Biochemist: The target is putative ripening-related protein 7, from seed plants, and the binder is a nanobody.
Target sequence: MTVNGFKRGEDGGGAASCDGRFHSDDDLIVALSSRWYAGGKRCGKAIRITAESGRTVRARVVDECDSKGGCRNNIVDSSRAVWKALGLHTDVGEVHITWSDA
Starting nanobody sequence: EVKLVESGGGLVQPGGSLRLSCAASGSISSLYIMGWYRQTPGKQRDLVADIFSDGNANYGDSVKGRFTISRDNTKNTVYLQMNSLKPEDTAVYYCYGQTRTAEEYWGQGTQVTVSS
Structures and binding effects here are all computed, not measured, so experiments might disagree. Residues are counted straight along each chain. The first mutant is F52Y, in CDR2. F52 lies against A46 and R60, both on strands of the target. True or false: F52Y makes the nanobody a weaker predicted binder of the target?

Structural biologist: True, and by a wide margin: the model ranks it far weaker, so the starting design remains the running best. The model can't place Y52 with any confidence, so there are no new contacts to read. The substitution only adds a hydroxyl to the ring, and perhaps that polar group is poorly tolerated where F52 was packed.

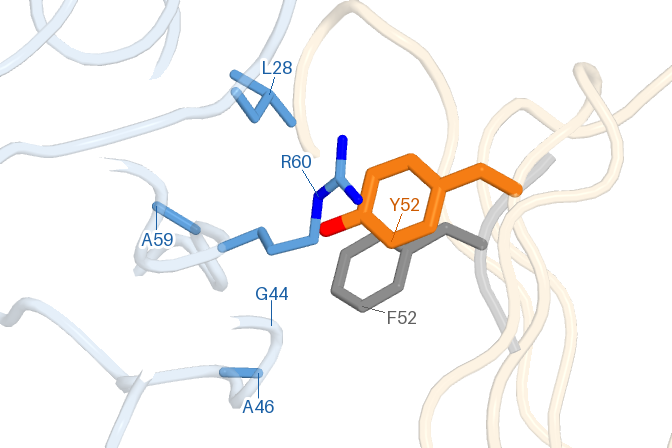
F52Y in close-up, with the old side chain gray, the new one orange and the target's L28, G44, A46, A59 and R60 blue. Dashes in these pictures mark polar contacts in a single prediction; the description keeps to bonds found in a majority of the models.

Biochemist: Next is D54R, also in CDR2. D54 forms a salt bridge with the target's R60. Would D54R be a gain or a loss for predicted binding?

Structural biologist: A loss, and a large one in the predictions. The running best is still the starting design. R54 has no reliable modelled position, but the charges suggest a reason: an acid that paired with R60 has become a base, which should repel it.

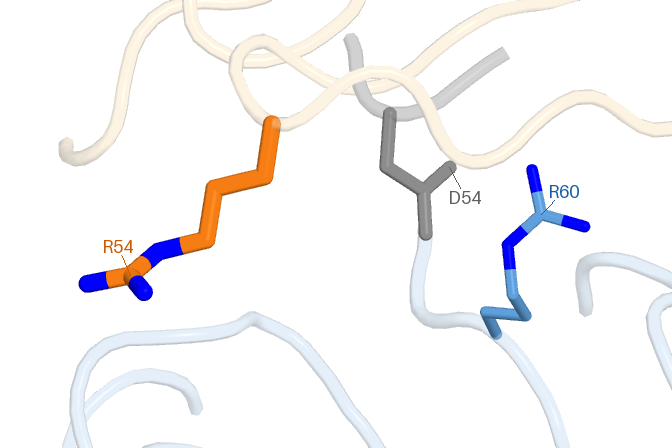
D54R in close-up, with the target's R60.

Biochemist: Now Y32F, in CDR1. Y32 packs against L28, in a loop of the target, and its side chain hydrogen-bonds to the backbone of L28. After Y32F, is the nanobody predicted to bind more or less avidly?

Structural biologist: Apparently neither; predicted binding looks unchanged, and the substitution isn't carried forward. F32 still packs against L28 but has lost the hydrogen bond. That suggests the ring matters more here than the hydroxyl.

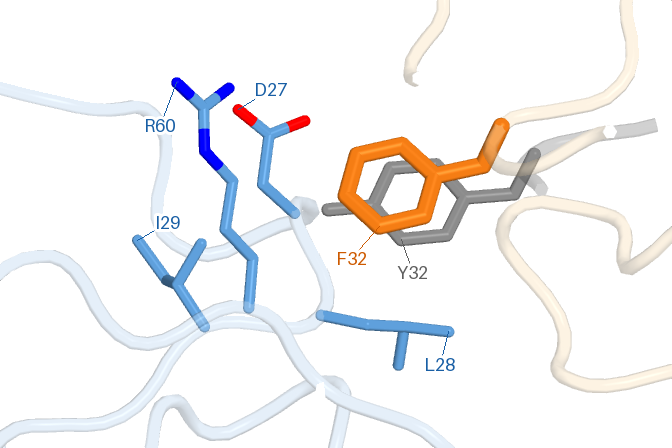
Y32F in close-up, with the target's D27, L28, I29 and R60.

Biochemist: The neighbouring residue is next: L31F, in CDR1. L31 has no lasting contact with the target. True or false: this substitution makes the nanobody a weaker predicted binder?

Structural biologist: False; it is predicted to become a stronger one, and the mutant with F31 is the new running best. F31 has no steady contact with the target either, so the contacts don't explain the gain. An indirect effect within the nanobody is possible, but nothing here shows one.

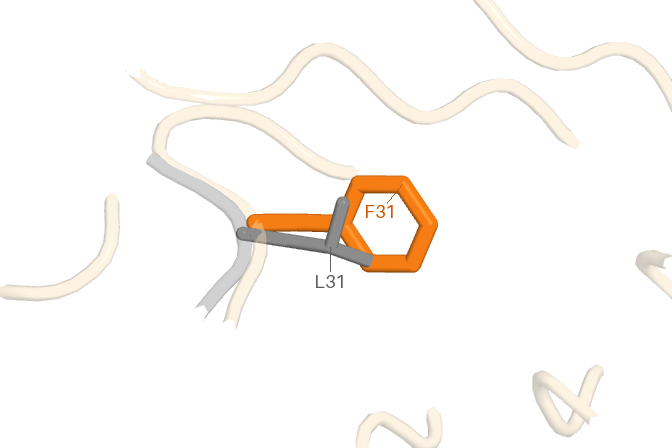
L31F in close-up, where no target residue is close enough to be drawn.

Biochemist: With F31 in place, Y32F can be asked about afresh. Y32 still has its packing and its hydrogen bond at the target's L28. Would Y32F now be a gain or a loss for predicted binding?

Structural biologist: Neither one; the prediction is about level with the running best, which keeps Y32. F32 again packs on L28 without the hydrogen bond. Nearby, the nanobody's I33 no longer packs on the target's R58, yet the ranking hardly moves. As before, an aromatic ring seems to be enough.

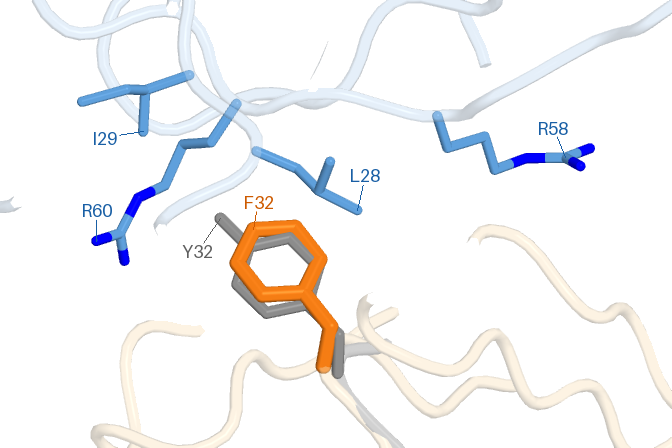
Y32F in close-up on the background with F31, with the target's L28, I29, R58 and R60.

Biochemist: A57T moves to CDR2. A57 makes no steady contact with the target. After A57T, is the predicted binding more or less avid?

Structural biologist: Neither, it seems; the model sees hardly any difference, and the running best keeps A57. T57 makes no steady contact either. A small side chain replacing another small one, away from the target, would be expected to matter little.

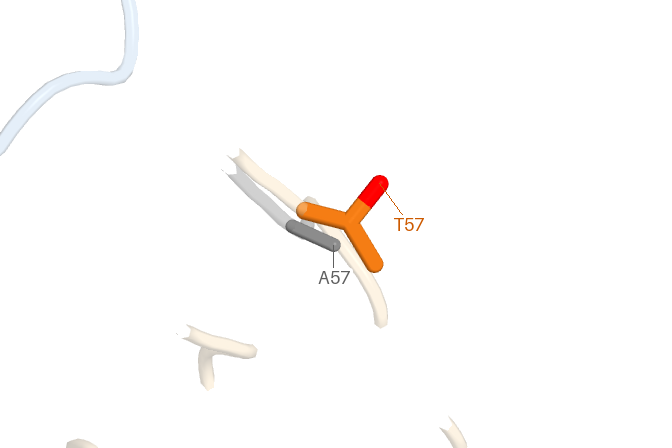
A57T in close-up, where no target residue is close enough to be drawn.

Biochemist: Q98M is in CDR3. Q98 packs on R58, on a strand of the target, and its side chain hydrogen-bonds to that residue's backbone. True or false: Q98M gives a weaker predicted binder?

Structural biologist: True; it is predicted to be far weaker, and the running best keeps Q98. M98 does pack, against the target's V57 and R58, but it can't replace the hydrogen bond. The nanobody's F52 also loses its packing on A46. The likely reason is the missing polar contact with the strand, which extra greasy surface doesn't repay.

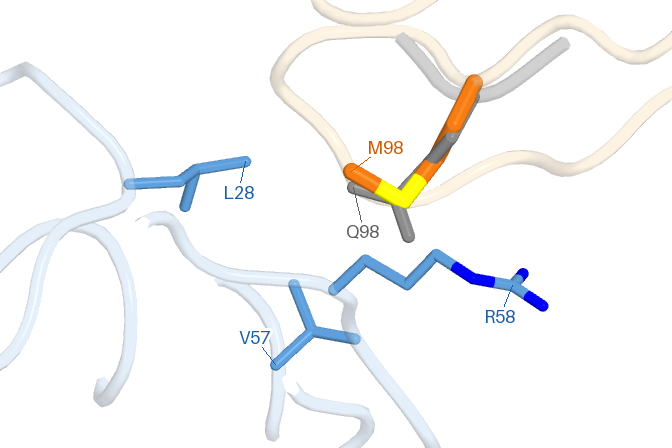
Q98M in close-up, with the target's L28, V57 and R58.

Biochemist: Back to CDR2 for N56L. In the running best, the side chain of N56 hydrogen-bonds to the backbone of the target's G44, on a strand. Would N56L be a gain or a loss for predicted binding?

Structural biologist: A gain, by the model's ranking, so the running best now carries both F31 and L56. The hydrogen bond is gone, but L56 packs against G44 and R60. Here, unlike at position 98, a larger nonpolar surface probably more than makes up for the lost polar contact.

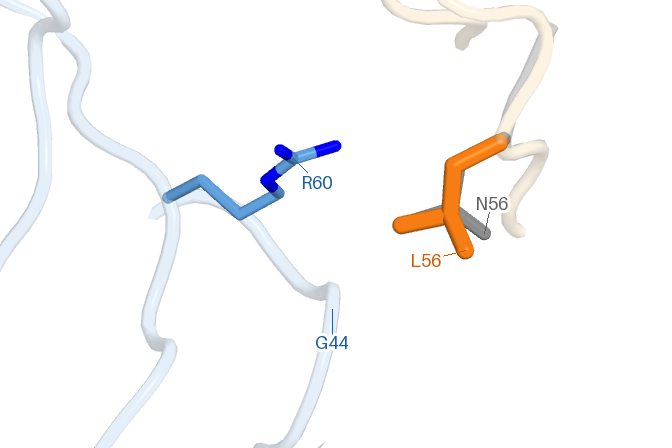
N56L in close-up, with the target's G44 and R60.

Biochemist: T101L takes us to CDR3, where T101 has no steady contact with the target. After T101L, would the nanobody be expected to bind more or less avidly?

Structural biologist: Neither, as far as the model can tell, and T101 stays in the running best. L101 only grazes A85, on a helix of the target. So slight a contact probably adds little, even from a bigger nonpolar side chain.

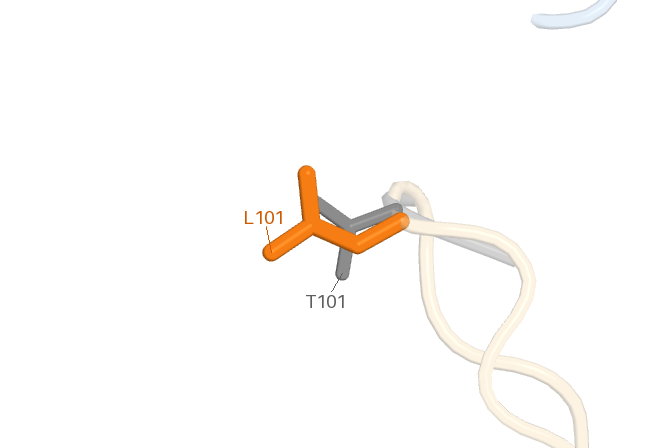
T101L in close-up, where no target residue is close enough to be drawn.

Biochemist: D54E keeps the negative charge that pairs with the target's R60 but lengthens the side chain. True or false: D54E makes the nanobody a weaker predicted binder?

Structural biologist: True, and the predicted drop is large; the running best keeps D54. E54 still forms the salt bridge with R60, but now it also sits close to the target's D27, another acid. The nanobody's Y32 shifts its hydrogen bond from the backbone of L28 to R60. Repulsion from D27 may be part of the cost, so the right charge alone isn't enough here.

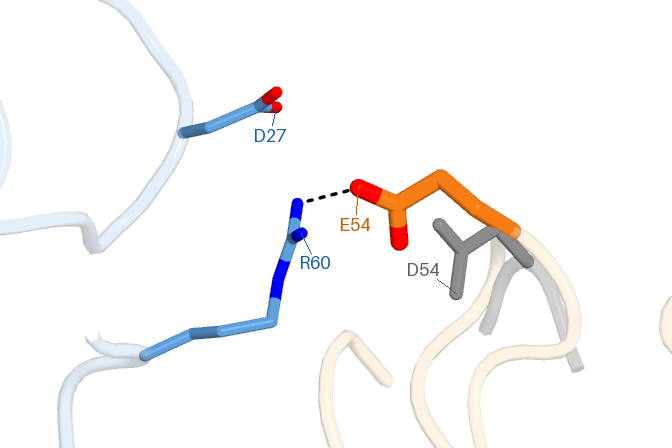
D54E in close-up, with the target's D27 and R60.

Biochemist: Y32I puts a branched aliphatic side chain where Y32 packs on the target's L28 and hydrogen-bonds to its backbone. Would Y32I be a gain or a loss for predicted binding?

Structural biologist: A loss, according to the model, and Y32 stays. I32 has no lasting contact with the target. The nanobody's R100 picks up a hydrogen bond to the backbone of the target's D26, but that doesn't rescue the ranking. The likely problem is the loss of the aromatic ring, since F32 held its own.

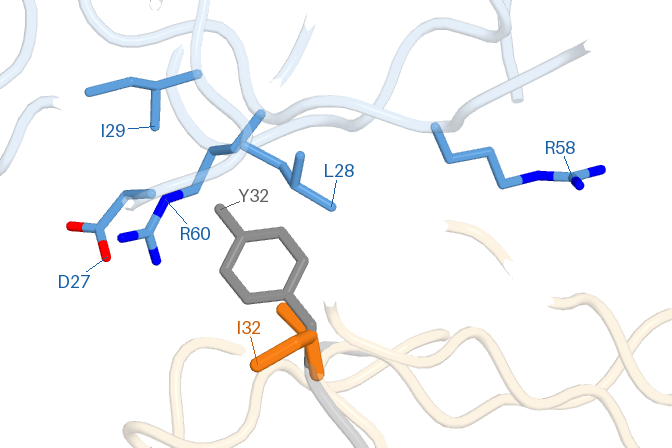
Y32I in close-up, with the target's D27, L28, I29, R58 and R60.

Biochemist: L56D revisits the leucine that packs on the target's G44 and R60. After L56D, is predicted binding more or less avid?

Structural biologist: Less avid, by the model's estimate, so L56 remains in the running best. D56 touches G44 and R60 only lightly. An acid near R60 might sound attractive, but no salt bridge appears in the model, and the smaller, charged side chain probably gives up useful packing.

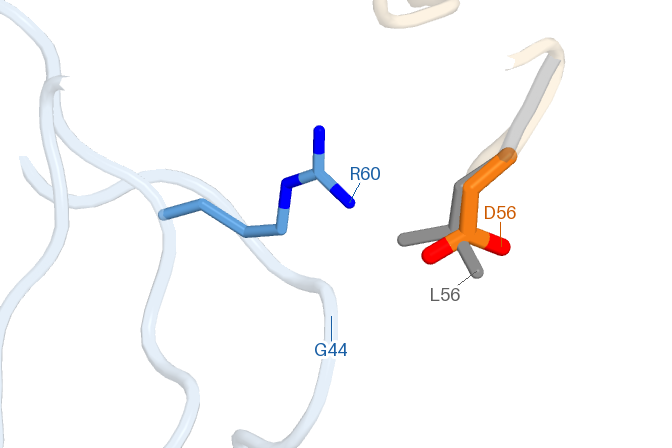
L56D in close-up, with the target's G44 and R60.

Biochemist: Y32V is another aliphatic replacement for the tyrosine at the target's L28. True or false: it makes the nanobody a weaker predicted binder?

Structural biologist: True; the model ranks it weaker, and the running best doesn't change. V32 makes no steady contact with the target. The nanobody's E104 gains a hydrogen bond to the target's T56, evidently without making up the difference. Again, a small side chain with no ring seems unable to do the tyrosine's job.

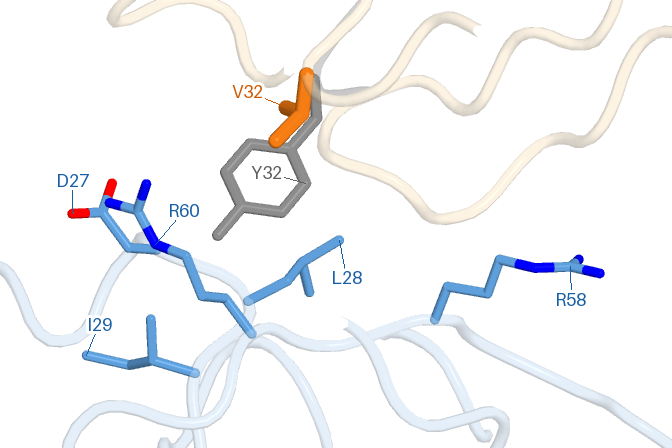
Y32V in close-up, with the target's D27, L28, I29, R58 and R60.

Biochemist: Y32L offers a larger aliphatic side chain than valine at the same place, again giving up the ring and hydroxyl that meet the target's L28. Would it be a gain or a loss for predicted binding?

Structural biologist: A loss, and a large one in the predictions, so Y32 is kept. The model has no trustworthy placement for L32, so the contacts can't say why it ranks so low. The result does fit the idea that this position needs an aromatic ring, not just a nonpolar side chain.

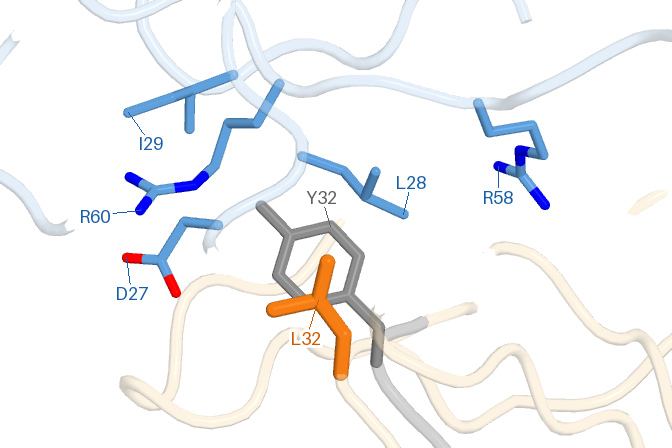
Y32L in close-up, with the target's D27, L28, I29, R58 and R60.

Biochemist: R100Y is in CDR3. R100 forms a salt bridge with D27, in a loop of the target. After R100Y, is the nanobody predicted to bind more or less avidly?

Structural biologist: Neither; the predicted change is negligible, and R100 stays in the running best. Y100 has no salt bridge, only light contact with the target's D26, D27 and L28. Perhaps those touches offset the lost charge pairing, or perhaps the pairing was worth little to begin with.

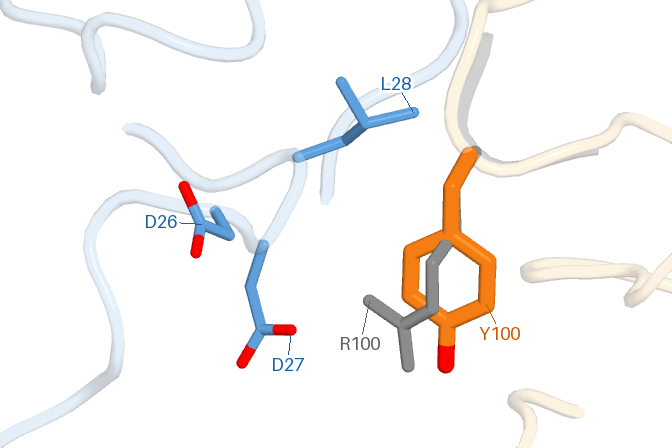
R100Y in close-up, with the target's D26, D27 and L28.

Biochemist: Y32M swaps the tyrosine at the target's L28 for a long, flexible, nonpolar side chain. True or false: Y32M gives a weaker predicted binder?

Structural biologist: True, it is expected to be weaker, and the running best still has Y32. M32 does pack on L28, though without the hydrogen bond. F32 lacked that bond too and ranked level, so the missing ring is the likelier reason.

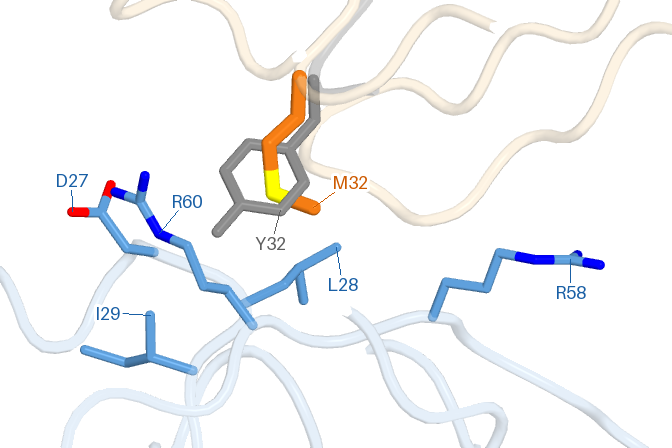
Y32M in close-up, with the target's D27, L28, I29, R58 and R60.

Biochemist: L56V keeps position 56 nonpolar but shortens the side chain that packs on the target's G44 and R60. Would L56V be a gain or a loss for predicted binding?

Structural biologist: A loss in the model, so L56 stays. V56 has only a slight contact with R60 and none listed with G44. Being nonpolar is apparently not sufficient; the side chain probably also needs leucine's reach.

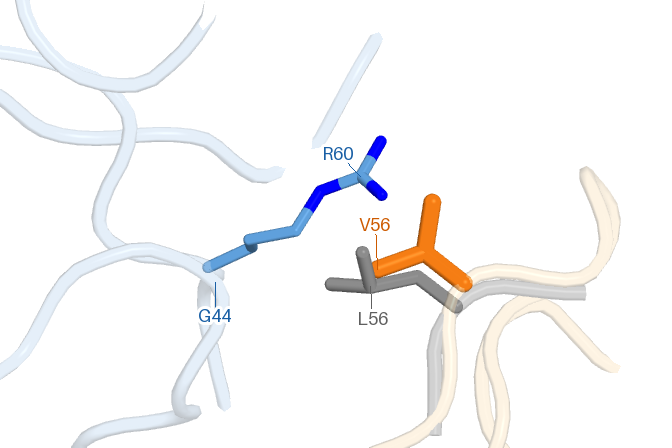
L56V in close-up, with the target's G44 and R60.

Biochemist: Y96D is in CDR3. Y96 packs on the target's R58 and hydrogen-bonds to it. After Y96D, is predicted binding more or less avid?

Structural biologist: More avid, the model suggests, so the running best now has F31, L56 and D96. D96 forms a salt bridge with R58. Elsewhere in the nanobody, Y37 gains a hydrogen bond to the target's R48 and E104 a salt bridge with it. An acid facing this basic patch is a plausible reason for the gain.

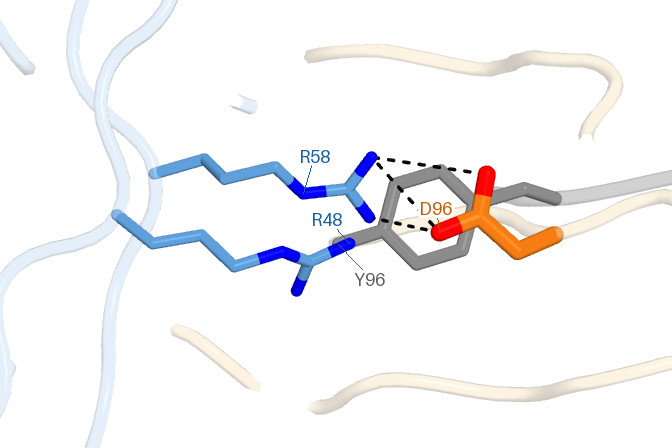
Y96D in close-up, with the target's R48 and R58.

Biochemist: D54Y replaces the acid that pairs with the target's R60 with a large aromatic residue. True or false: D54Y makes the nanobody a weaker predicted binder?

Structural biologist: True; its predicted binding is weaker, and the running best keeps D54. Y54 packs on R60 and hydrogen-bonds to it, but the salt bridge is gone, and the nanobody's L56 no longer packs on R60. Those new contacts seem a poor exchange for the charge pairing.

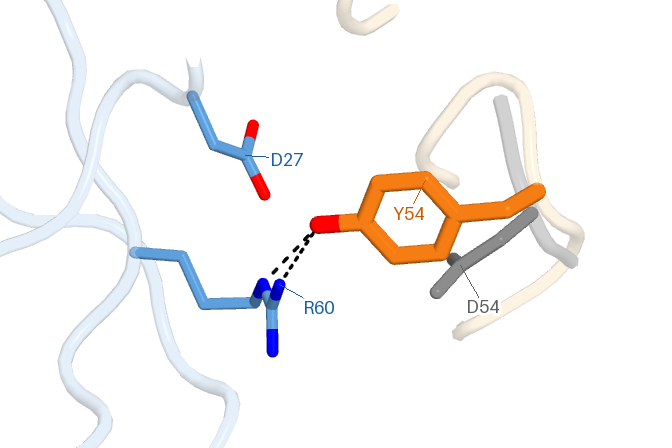
D54Y in close-up, with the target's D27 and R60.

Biochemist: So which design comes out on top, and how does it compare with the start?

Structural biologist: The overall best carries L31F, N56L and Y96D, and it is predicted to bind far better than the starting design.
Final nanobody sequence: EVKLVESGGGLVQPGGSLRLSCAASGSISSFYIMGWYRQTPGKQRDLVADIFSDGLANYGDSVKGRFTISRDNTKNTVYLQMNSLKPEDTAVYYCDGQTRTAEEYWGQGTQVTVSS

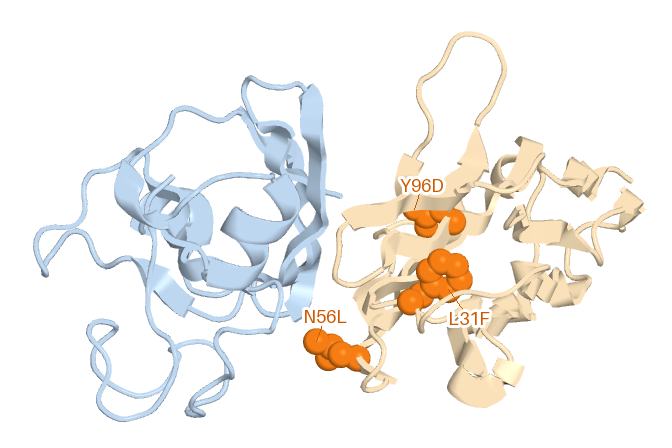
The whole final complex, with the target pale blue, the nanobody pale orange and the side chains that differ from the start shown as orange spheres.

Biochemist: What does this target want from a binder, then?

Structural biologist: The predictions favor matching its basic strand residues, R48, R58 and R60, with well-placed acids. At position 54 that means aspartate: arginine, glutamate and tyrosine all rank lower, so both charge and length seem to count. At 96, aspartate is favored over tyrosine.

Position 32 wants an aromatic ring against L28. Tyrosine and phenylalanine rank alike, while isoleucine, valine, leucine and methionine all fall behind. Position 56 favors leucine over asparagine, aspartate and valine, so it calls for a nonpolar side chain with enough reach to cover G44 and R60.

Keep F52, since even an added hydroxyl is predicted to cost a lot, and keep Q98, whose hydrogen bond to the backbone of R58 methionine can't make. Position 100 looks tolerant, as do 57 and 101, though each was tried with only one replacement. Phenylalanine at 31 is favored for reasons the contacts don't reveal.

N58, A102, I33, Y37 and E104 also touch the target in the final model, but none was varied, so their importance is open. Above all, avoid placing a base opposite R60, pushing an acid towards D27, or trading a polar contact for grease without checking what that contact was doing.